Designing an antibody against a FeoA-like domain

A phenylalanine in a loop near the target's N-terminus lies between the heavy and light chains of the starting antibody Fv. The target is a ferrous iron transporter FeoA-like domain-containing protein from Nostocales. All structures and binding outcomes here are computed, and none has been checked by experiment.

Target: MFTPFSVMGCSLELLKSGECGIVTVCKTQDEIIRKKLISMGIKTGNVITVEQQFPTFMIKCGTLSMTIDRETARAIYVRVVEA

Starting antibody: VH: QVQLQQSGPGLVKPSGTLSLTCAVSGASSSSLFNASWVRQSPGRGLEWIGGILLGRFTNYSPSLKSRVTMSVDQPKNQFSLHLTSVTAADTAVYYCARAEGSRPYWGQGTLVTVSS VL: DIQLTQSPSSLSVSVGDRVTITCRASQADEEFLAWYQQKPGKAPKLLLYAASTLQSGVPSRFSGSGSGTDFTLTISSLQPEDFATYYCQHALEKVFFGGGTKVEIK

A model of the two together, with the target as the first chain:
């Protein structure tokens, strides 16, 4: 969960296909994005795997695969786990 | 078990470039770098300079980002710091650090003095 | 990004005293706030993370509390080895440290 004094993680947007992360925080001041995150069920502790970066950003969260826009992916911060 | 060994010169002339290297041994992963450079000047305190994740994501302190670069040599399991255009304000003890989960591991520290 | 303001900057205390150090973050920071101890000539030692979680091997006299923007580090009964400088830290995508609190013998 916590990683001391180094880059704790990165925005989900920056992960490549097949890379996996555990959500540490969702950071946004945009109410539209916040509502999207709630409706998608994405919160701290969820495990996300990037399935596809291009042409659309696709993720797996739990058993569900979903497309998300890059602005929403940018708001999701993850602790990257080694594959 | 994890050990960090720093190398690099301890004296740098003003307007020059500070360059340090940190060699990592005993780490369990060959592909993941969660590593940082931190400095501490006399009487001031700890200041994070920048970090690298997965050997490719660099993130730098906002106050230093215009003068700092970091790089990784994955085959040698080493990472380096370059800080350009140094002044006396950059005189400090420099530490490299690597995280393994929540546990920090530190290099031995290098006093770098910026002086004519 | 996040500003961390520690207070006091120093304090003079005796062995056995209860010591409280505060850290104020410019944004809510509970999950990403840590506390470090540093003695002269040595690298910092992690004491607590996530505001209140004790790192393995750290004595139970150290505790952390706080939520939102206000956090405290408490040493319940100061020991001779606890004279040191203490720092709070935020670490997410970037890392910020507080200015430090020097705990010295009275």

The prefixes H: and L: mark the antibody's heavy and light chains, each numbered sequentially, and unprefixed residues belong to the target. That phenylalanine, Phe5, meets H:Ala97, H:Pro104, H:Trp106 and L:Tyr36. Each variant is compared with the parent sequence, the best design up to that point.

Q: What happens with H:Asn34Ala, H:Leu54Gly and L:Glu31Asp?

A: Predicted affinity falls. In the parent, H:Leu54 in CDR-H2 rests against Val80, while the other two residues only graze the target. The variant has no reliable modelled pose. Glycine offers no side chain to cover the valine, which may contribute.

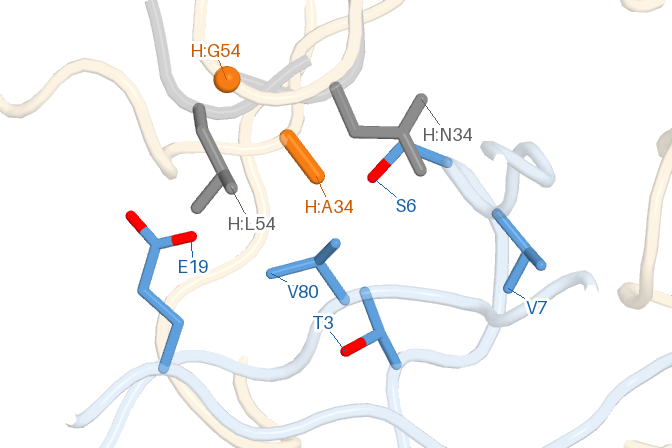
H:Asn34Ala and H:Leu54Gly near Thr3, Ser6, Val7, Glu19 and Val80, with old side chains gray, new ones orange and target residues blue. In every panel, a dashed line is a polar contact in that particular model; the text goes by what most predictions agree on, which may be fewer bonds.

Q: How do H:Arg56Lys and L:Glu93Ile fare?

A: This variant is expected to be a weaker binder, and its placement is uncertain. H:Arg56 in CDR-H2 forms a salt bridge with Glu19 and lies along Lys16 despite their like charges, while L:Glu93 in CDR-L3 contacts Tyr77. Lysine keeps the charge but may lack arginine's reach and hydrogen-bonding geometry.

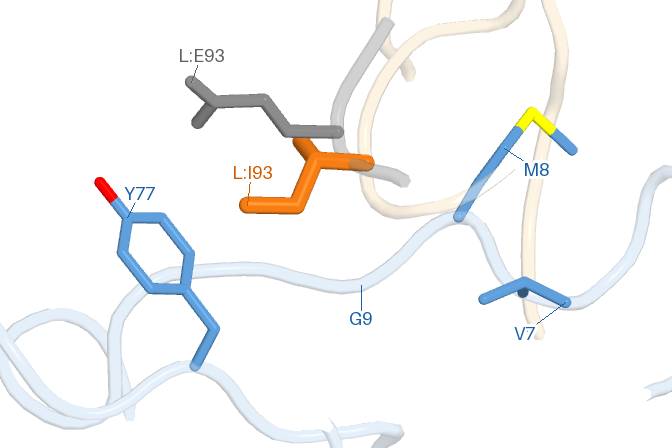
L:Glu93Ile with Val7, Met8, Gly9 and Tyr77.

Q: What follows from H:Leu54Thr, L:Phe32Ile and L:Glu93Pro?

A: The calculation disfavors them and finds no dependable pose. All three change contacting residues: H:Leu54 meets Val80, L:Phe32 in CDR-L1 meets Thr24 and Val25, and L:Glu93 meets Tyr77. Smaller side chains may cover less surface, and proline constrains the backbone.

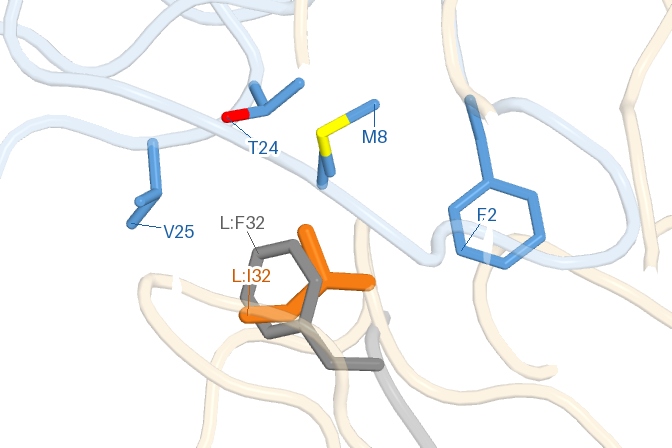
L:Phe32Ile with Phe2, Met8, Thr24 and Val25.

Q: What about H:Gly51Tyr, L:Phe32Met and L:Val95Leu?

A: Predicted affinity is about level, so the parent stays. The pose shifts: H:Tyr51 reaches Met1 where glycine had no steady contact, L:Met32 meets Met8, Val25 and Lys27, and L:95 trades Ser6 for Thr3. Other contacts form, but H:Pro104 leaves Phe5 and L:Tyr49 leaves Phe2, so gains and losses perhaps cancel.

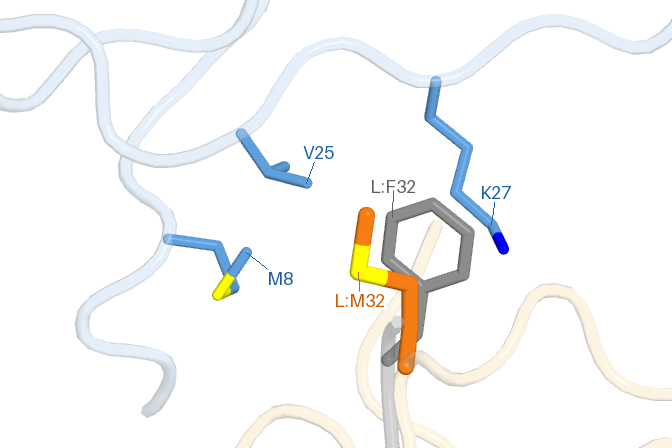
L:Phe32Met with Met8, Val25 and Lys27, the old binder laid onto the new pose.

Q: What do H:Arg56Tyr, H:Tyr105Phe and L:Glu31Thr do?

A: They are predicted to diminish binding, and leave the pose unresolved. H:Tyr105 only brushes Phe5 in the parent, and L:Glu31 is also peripheral. That makes H:56 the likeliest cause, since neutral tyrosine cannot form a salt bridge with Glu19.

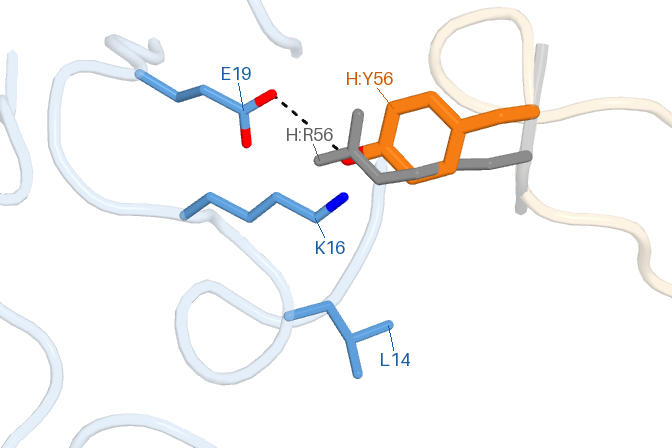
H:Arg56Tyr with Leu14, Lys16 and Glu19.

Q: How does H:Ser36Asp work with H:Arg56Lys?

A: The result is a predicted loss, without a trustworthy pose. H:Ser36 in CDR-H1 sits against Ser6, where aspartate may bury an unpaired charge. The arginine that pairs with Glu19 also goes, so either replacement could be responsible.

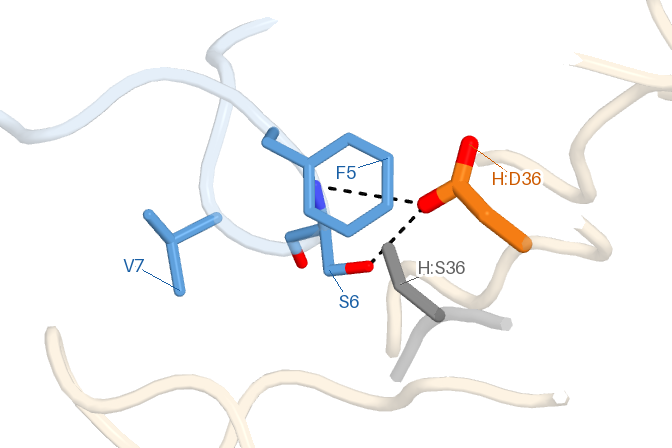
H:Ser36Asp with Phe5, Ser6 and Val7.

Q: What comes of H:Leu53Tyr, H:Tyr105Pro and L:Glu31Gln?

A: Expected binding hardly changes, and the parent is kept. H:Leu53 in CDR-H2 originally contacts Val7, while the other two lie at the margins. The variant cannot be placed with confidence, so contacts do not explain the tie.

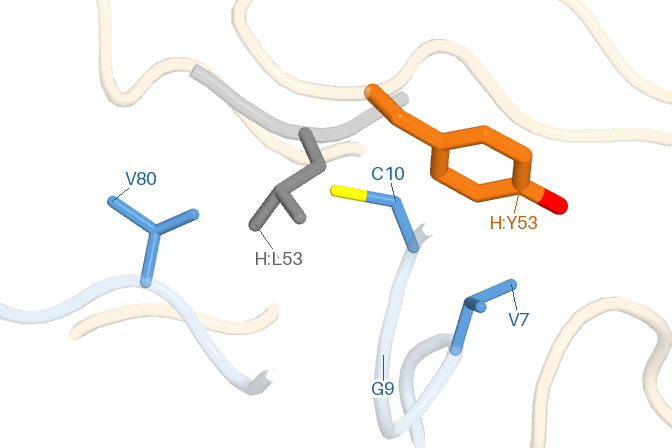
H:Leu53Tyr with Val7, Gly9, Cys10 and Val80.

Q: What is the effect of H:Arg56Asp and L:Ala91Trp?

A: Predicted affinity drops, and no clear pose emerges. Aspartate would put a negative charge near Glu19, where arginine supplied a positive one. L:Ala91 in CDR-L3 lightly touches Phe2, Thr3 and Phe5, and tryptophan may crowd them.

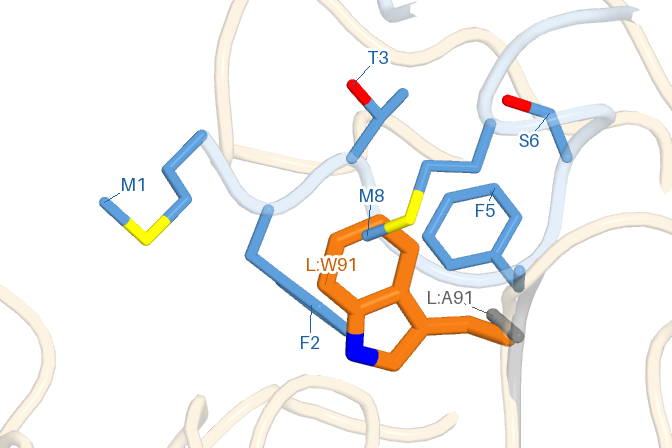
L:Ala91Trp with Phe2, Thr3, Phe5 and Ser6, the variant laid onto the earlier pose.

Q: How do H:Leu54Asn and H:Ala97Thr compare?

A: A weaker binder is expected, with its pose in doubt. The parent's leucine meets Val80, and its alanine in CDR-H3 meets Phe5. Both replacements bring polar groups to nonpolar partners, a plausible cost.

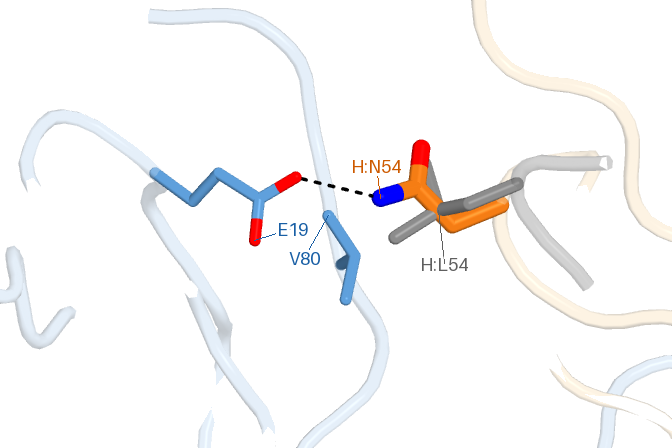
H:Leu54Asn with Glu19 and Val80.

Q: What happens when H:Arg56Lys accompanies L:Leu92Ala?

A: The pair is disfavored by the calculation, which cannot settle on a pose. Alanine shortens the CDR-L3 side chain that meets Val25. Lysine at H:56 has now appeared in three predicted losses with different partners, suggesting that charge alone does not substitute for arginine.

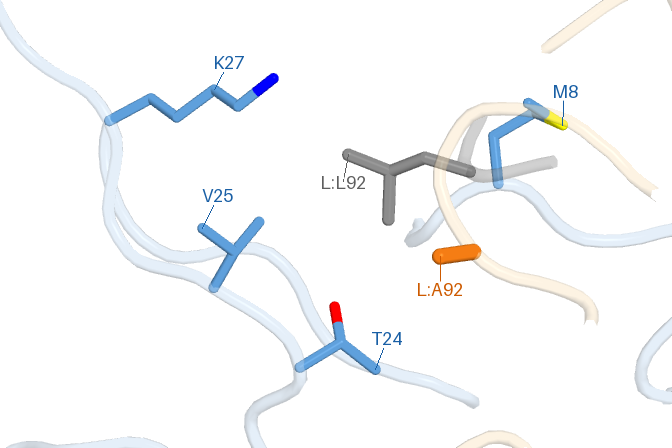
L:Leu92Ala with Met8, Thr24, Val25 and Lys27.

Q: What do L:Phe32Tyr and L:Leu92Asp bring?

A: Predicted affinity rises, and this variant becomes the parent sequence. Both positions give up Val25, and L:Tyr32 also leaves Thr24, just skimming Phe2. L:Asp92 makes a backbone-to-backbone hydrogen bond with Val7, and H:Ala99 gains contact with Phe5. That bond needs no particular side chain, so the pair may help by changing how the light chain sits against the N-terminal loop.

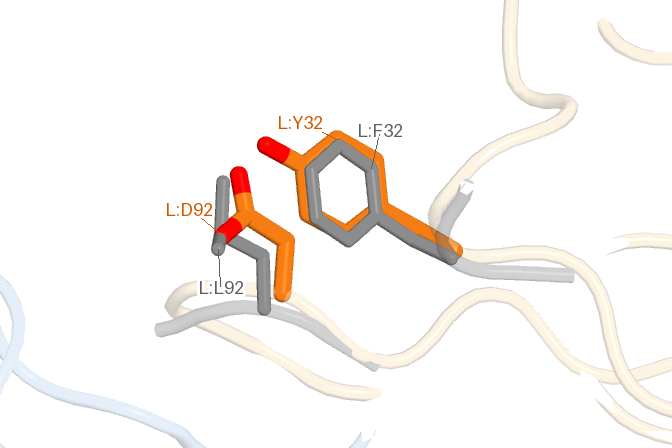
L:Leu92Asp and L:Phe32Tyr, the old binder laid onto the new pose, with no target residue close enough to be drawn.

Q: What results from H:Pro104Met and L:Glu93Tyr?

A: They give a predicted loss. In CDR-H3, proline contacts both Pro4 and Phe5, but methionine keeps only Phe5. L:Tyr93 lies against Met8 and Gly9, without the hydrogen bond that the glutamate's backbone made to Ser6. H:Val38 replaces H:Ala99 among the partners of Phe5, and L:Gln89 loses a hydrogen bond to the Pro4 backbone. The added packing apparently does not compensate.

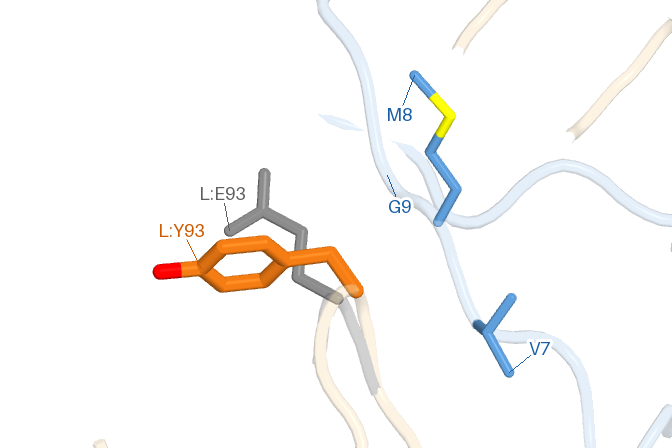
L:Glu93Tyr with Val7, Met8 and Gly9, the old binder laid onto the new pose.

Q: How do H:Ser36Ala and H:Arg56Leu perform?

A: Predicted affinity falls sharply, and no credible pose is found. In this parent, H:Ser36 touches Phe5, and H:Arg56 hydrogen-bonds to the Leu14 backbone as well as pairing with Glu19. Leucine's side chain can make neither polar interaction, though the lost serine hydroxyl could matter too.

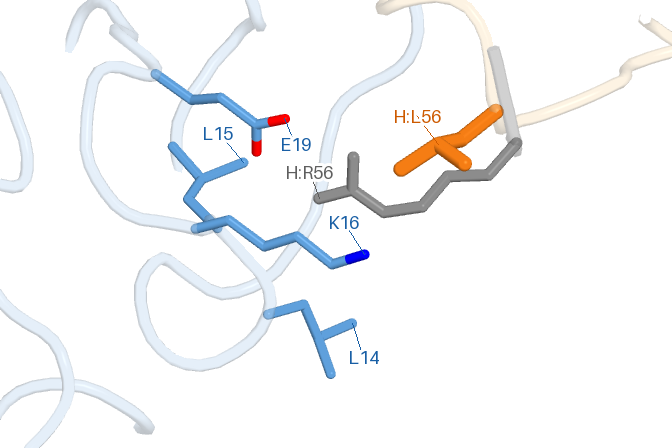
H:Arg56Leu with Leu14, Leu15, Lys16 and Glu19, the variant laid onto the earlier pose.

Q: What about H:Phe33Ser, H:Arg56Tyr and L:Asp92Asn?

A: This is expected to be a much weaker binder, with no firm placement. H:Phe33 in CDR-H1 spans Val80, Val81 and Glu82, a surface probably too broad for serine. The Glu19 salt bridge is forfeited as well, and L:92, whose backbone bonded to Val7, loses its charge. Their separate shares are unknown.

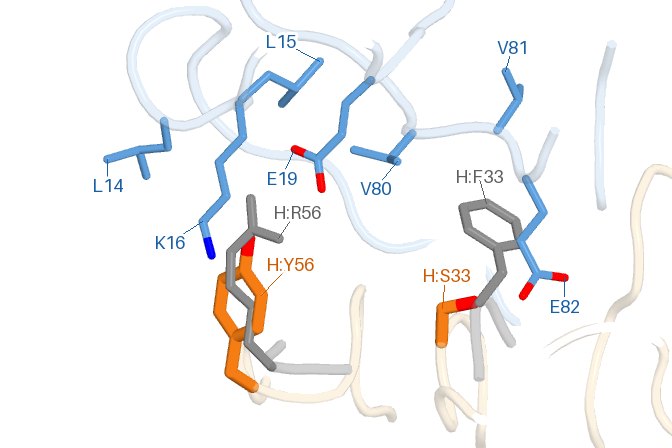
H:Arg56Tyr and H:Phe33Ser with Leu14, Lys16, Glu19, Val80, Val81 and Glu82.

Q: What follows from H:Ser36Asn, H:Asn59Ser and H:Arg98Thr?

A: They are predicted to boost binding greatly, and all three enter the parent sequence. H:Asn36 keeps the Phe5 contact and adds a hydrogen bond to the Ser6 backbone. H:59 exchanges a hydrogen bond to Ser6 for contact with Met8, and H:98, which grazed Phe5 and Glu82, now grazes only Phe5. H:Phe33 gains Thr3 and Val7, and H:Asn34 bonds to the Pro4 backbone, although H:Ala99 leaves Phe5 and L:Gln89 loses its Pro4 bond.

Asparagine's amide can donate a hydrogen bond, unlike the aspartate and alanine side chains tried at H:36. That may explain the gain, but no variant isolates it.

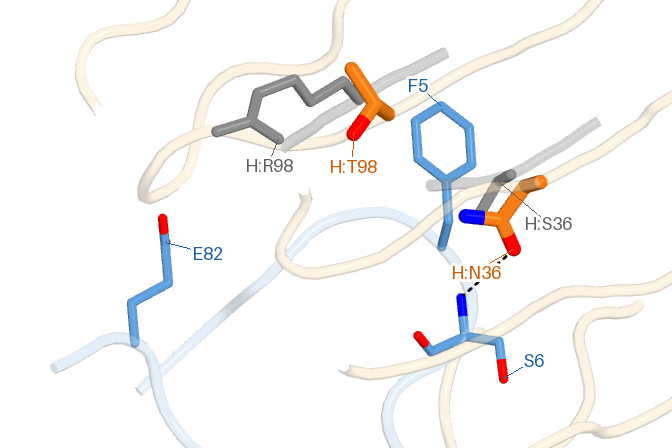
H:Ser36Asn and H:Arg98Thr with Phe5, Ser6 and Glu82.

Q: What do L:Ala34Gln and L:Ala91Ser do?

A: Predicted affinity is roughly unchanged, and the parent stands. Like the alanines, L:Gln34 in CDR-L1 contacts Phe2 and L:Ser91 contacts Phe5. H:Phe33 loses Val7, H:Asn36 its Ser6 bond, and L:Asp92 a salt bridge with Arg79. The contacts do not explain why this costs so little, and the tie cautions against crediting any one bond.

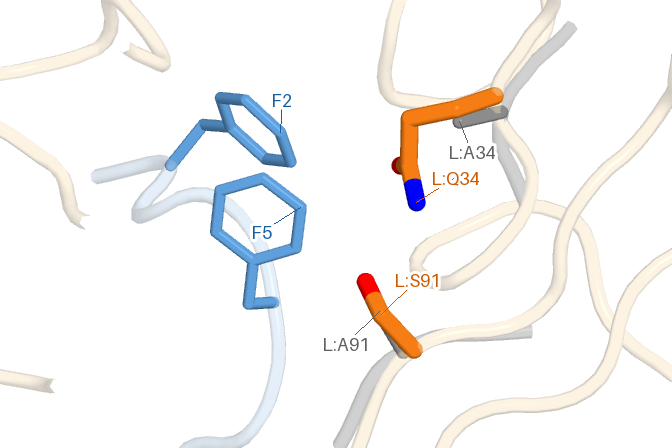
L:Ala91Ser and L:Ala34Gln with Phe2 and Phe5.

The best design overall carries H:Ser36Asn, H:Asn59Ser, H:Arg98Thr, L:Phe32Tyr and L:Leu92Asp. It is expected to be a far stronger binder than the start, and its interface is modelled with confidence.

Final antibody: VH: QVQLQQSGPGLVKPSGTLSLTCAVSGASSSSLFNANWVRQSPGRGLEWIGGILLGRFTSYSPSLKSRVTMSVDQPKNQFSLHLTSVTAADTAVYYCATAEGSRPYWGQGTLVTVSS VL: DIQLTQSPSSLSVSVGDRVTITCRASQADEEYLAWYQQKPGKAPKLLLYAASTLQSGVPSRFSGSGSGTDFTLTISSLQPEDFATYYCQHADEKVFFGGGTKVEIK

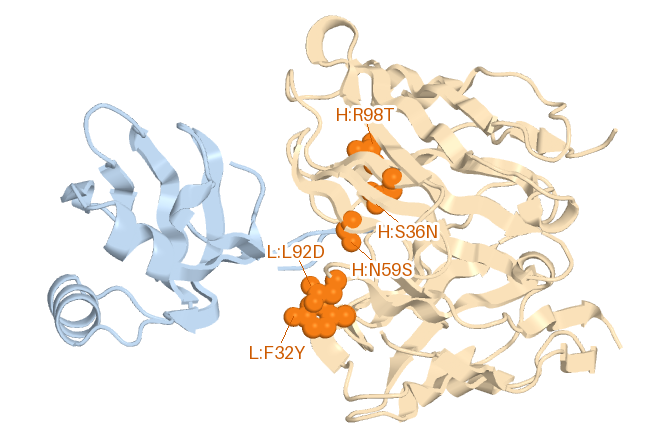
The final complex, with the target pale blue, the binder pale orange and side chains that differ from the start as orange spheres.

The predictions favor a binder that encloses the target's N-terminal loop. Phe5 is surrounded by H:Ala97, H:Pro104, H:Trp106, L:Ala91 and L:Val95, mostly compact nonpolar residues, while L:Ala34 and L:Tyr49 meet Phe2. Neutral amides at H:34 and H:36 bond to the backbone of Pro4 and Ser6, and the backbone of L:Asp92 and L:Glu93 pairs with Val7.

Around that core, the calculations favor an aromatic ring at H:33 and leucine at H:54 against Val80, with arginine at H:56 for Glu19 and Leu14. The L:Tyr32 and L:Asp92 pair meets Arg79 in the final model. Although replacements always came in groups, every variant that changed H:Arg56, H:Leu54 or L:Glu93 is a predicted loss. The predictions therefore argue against altering those three and, more tentatively, against a negative charge at H:36 or bulky side chains at L:91 and H:104 beside Phe5.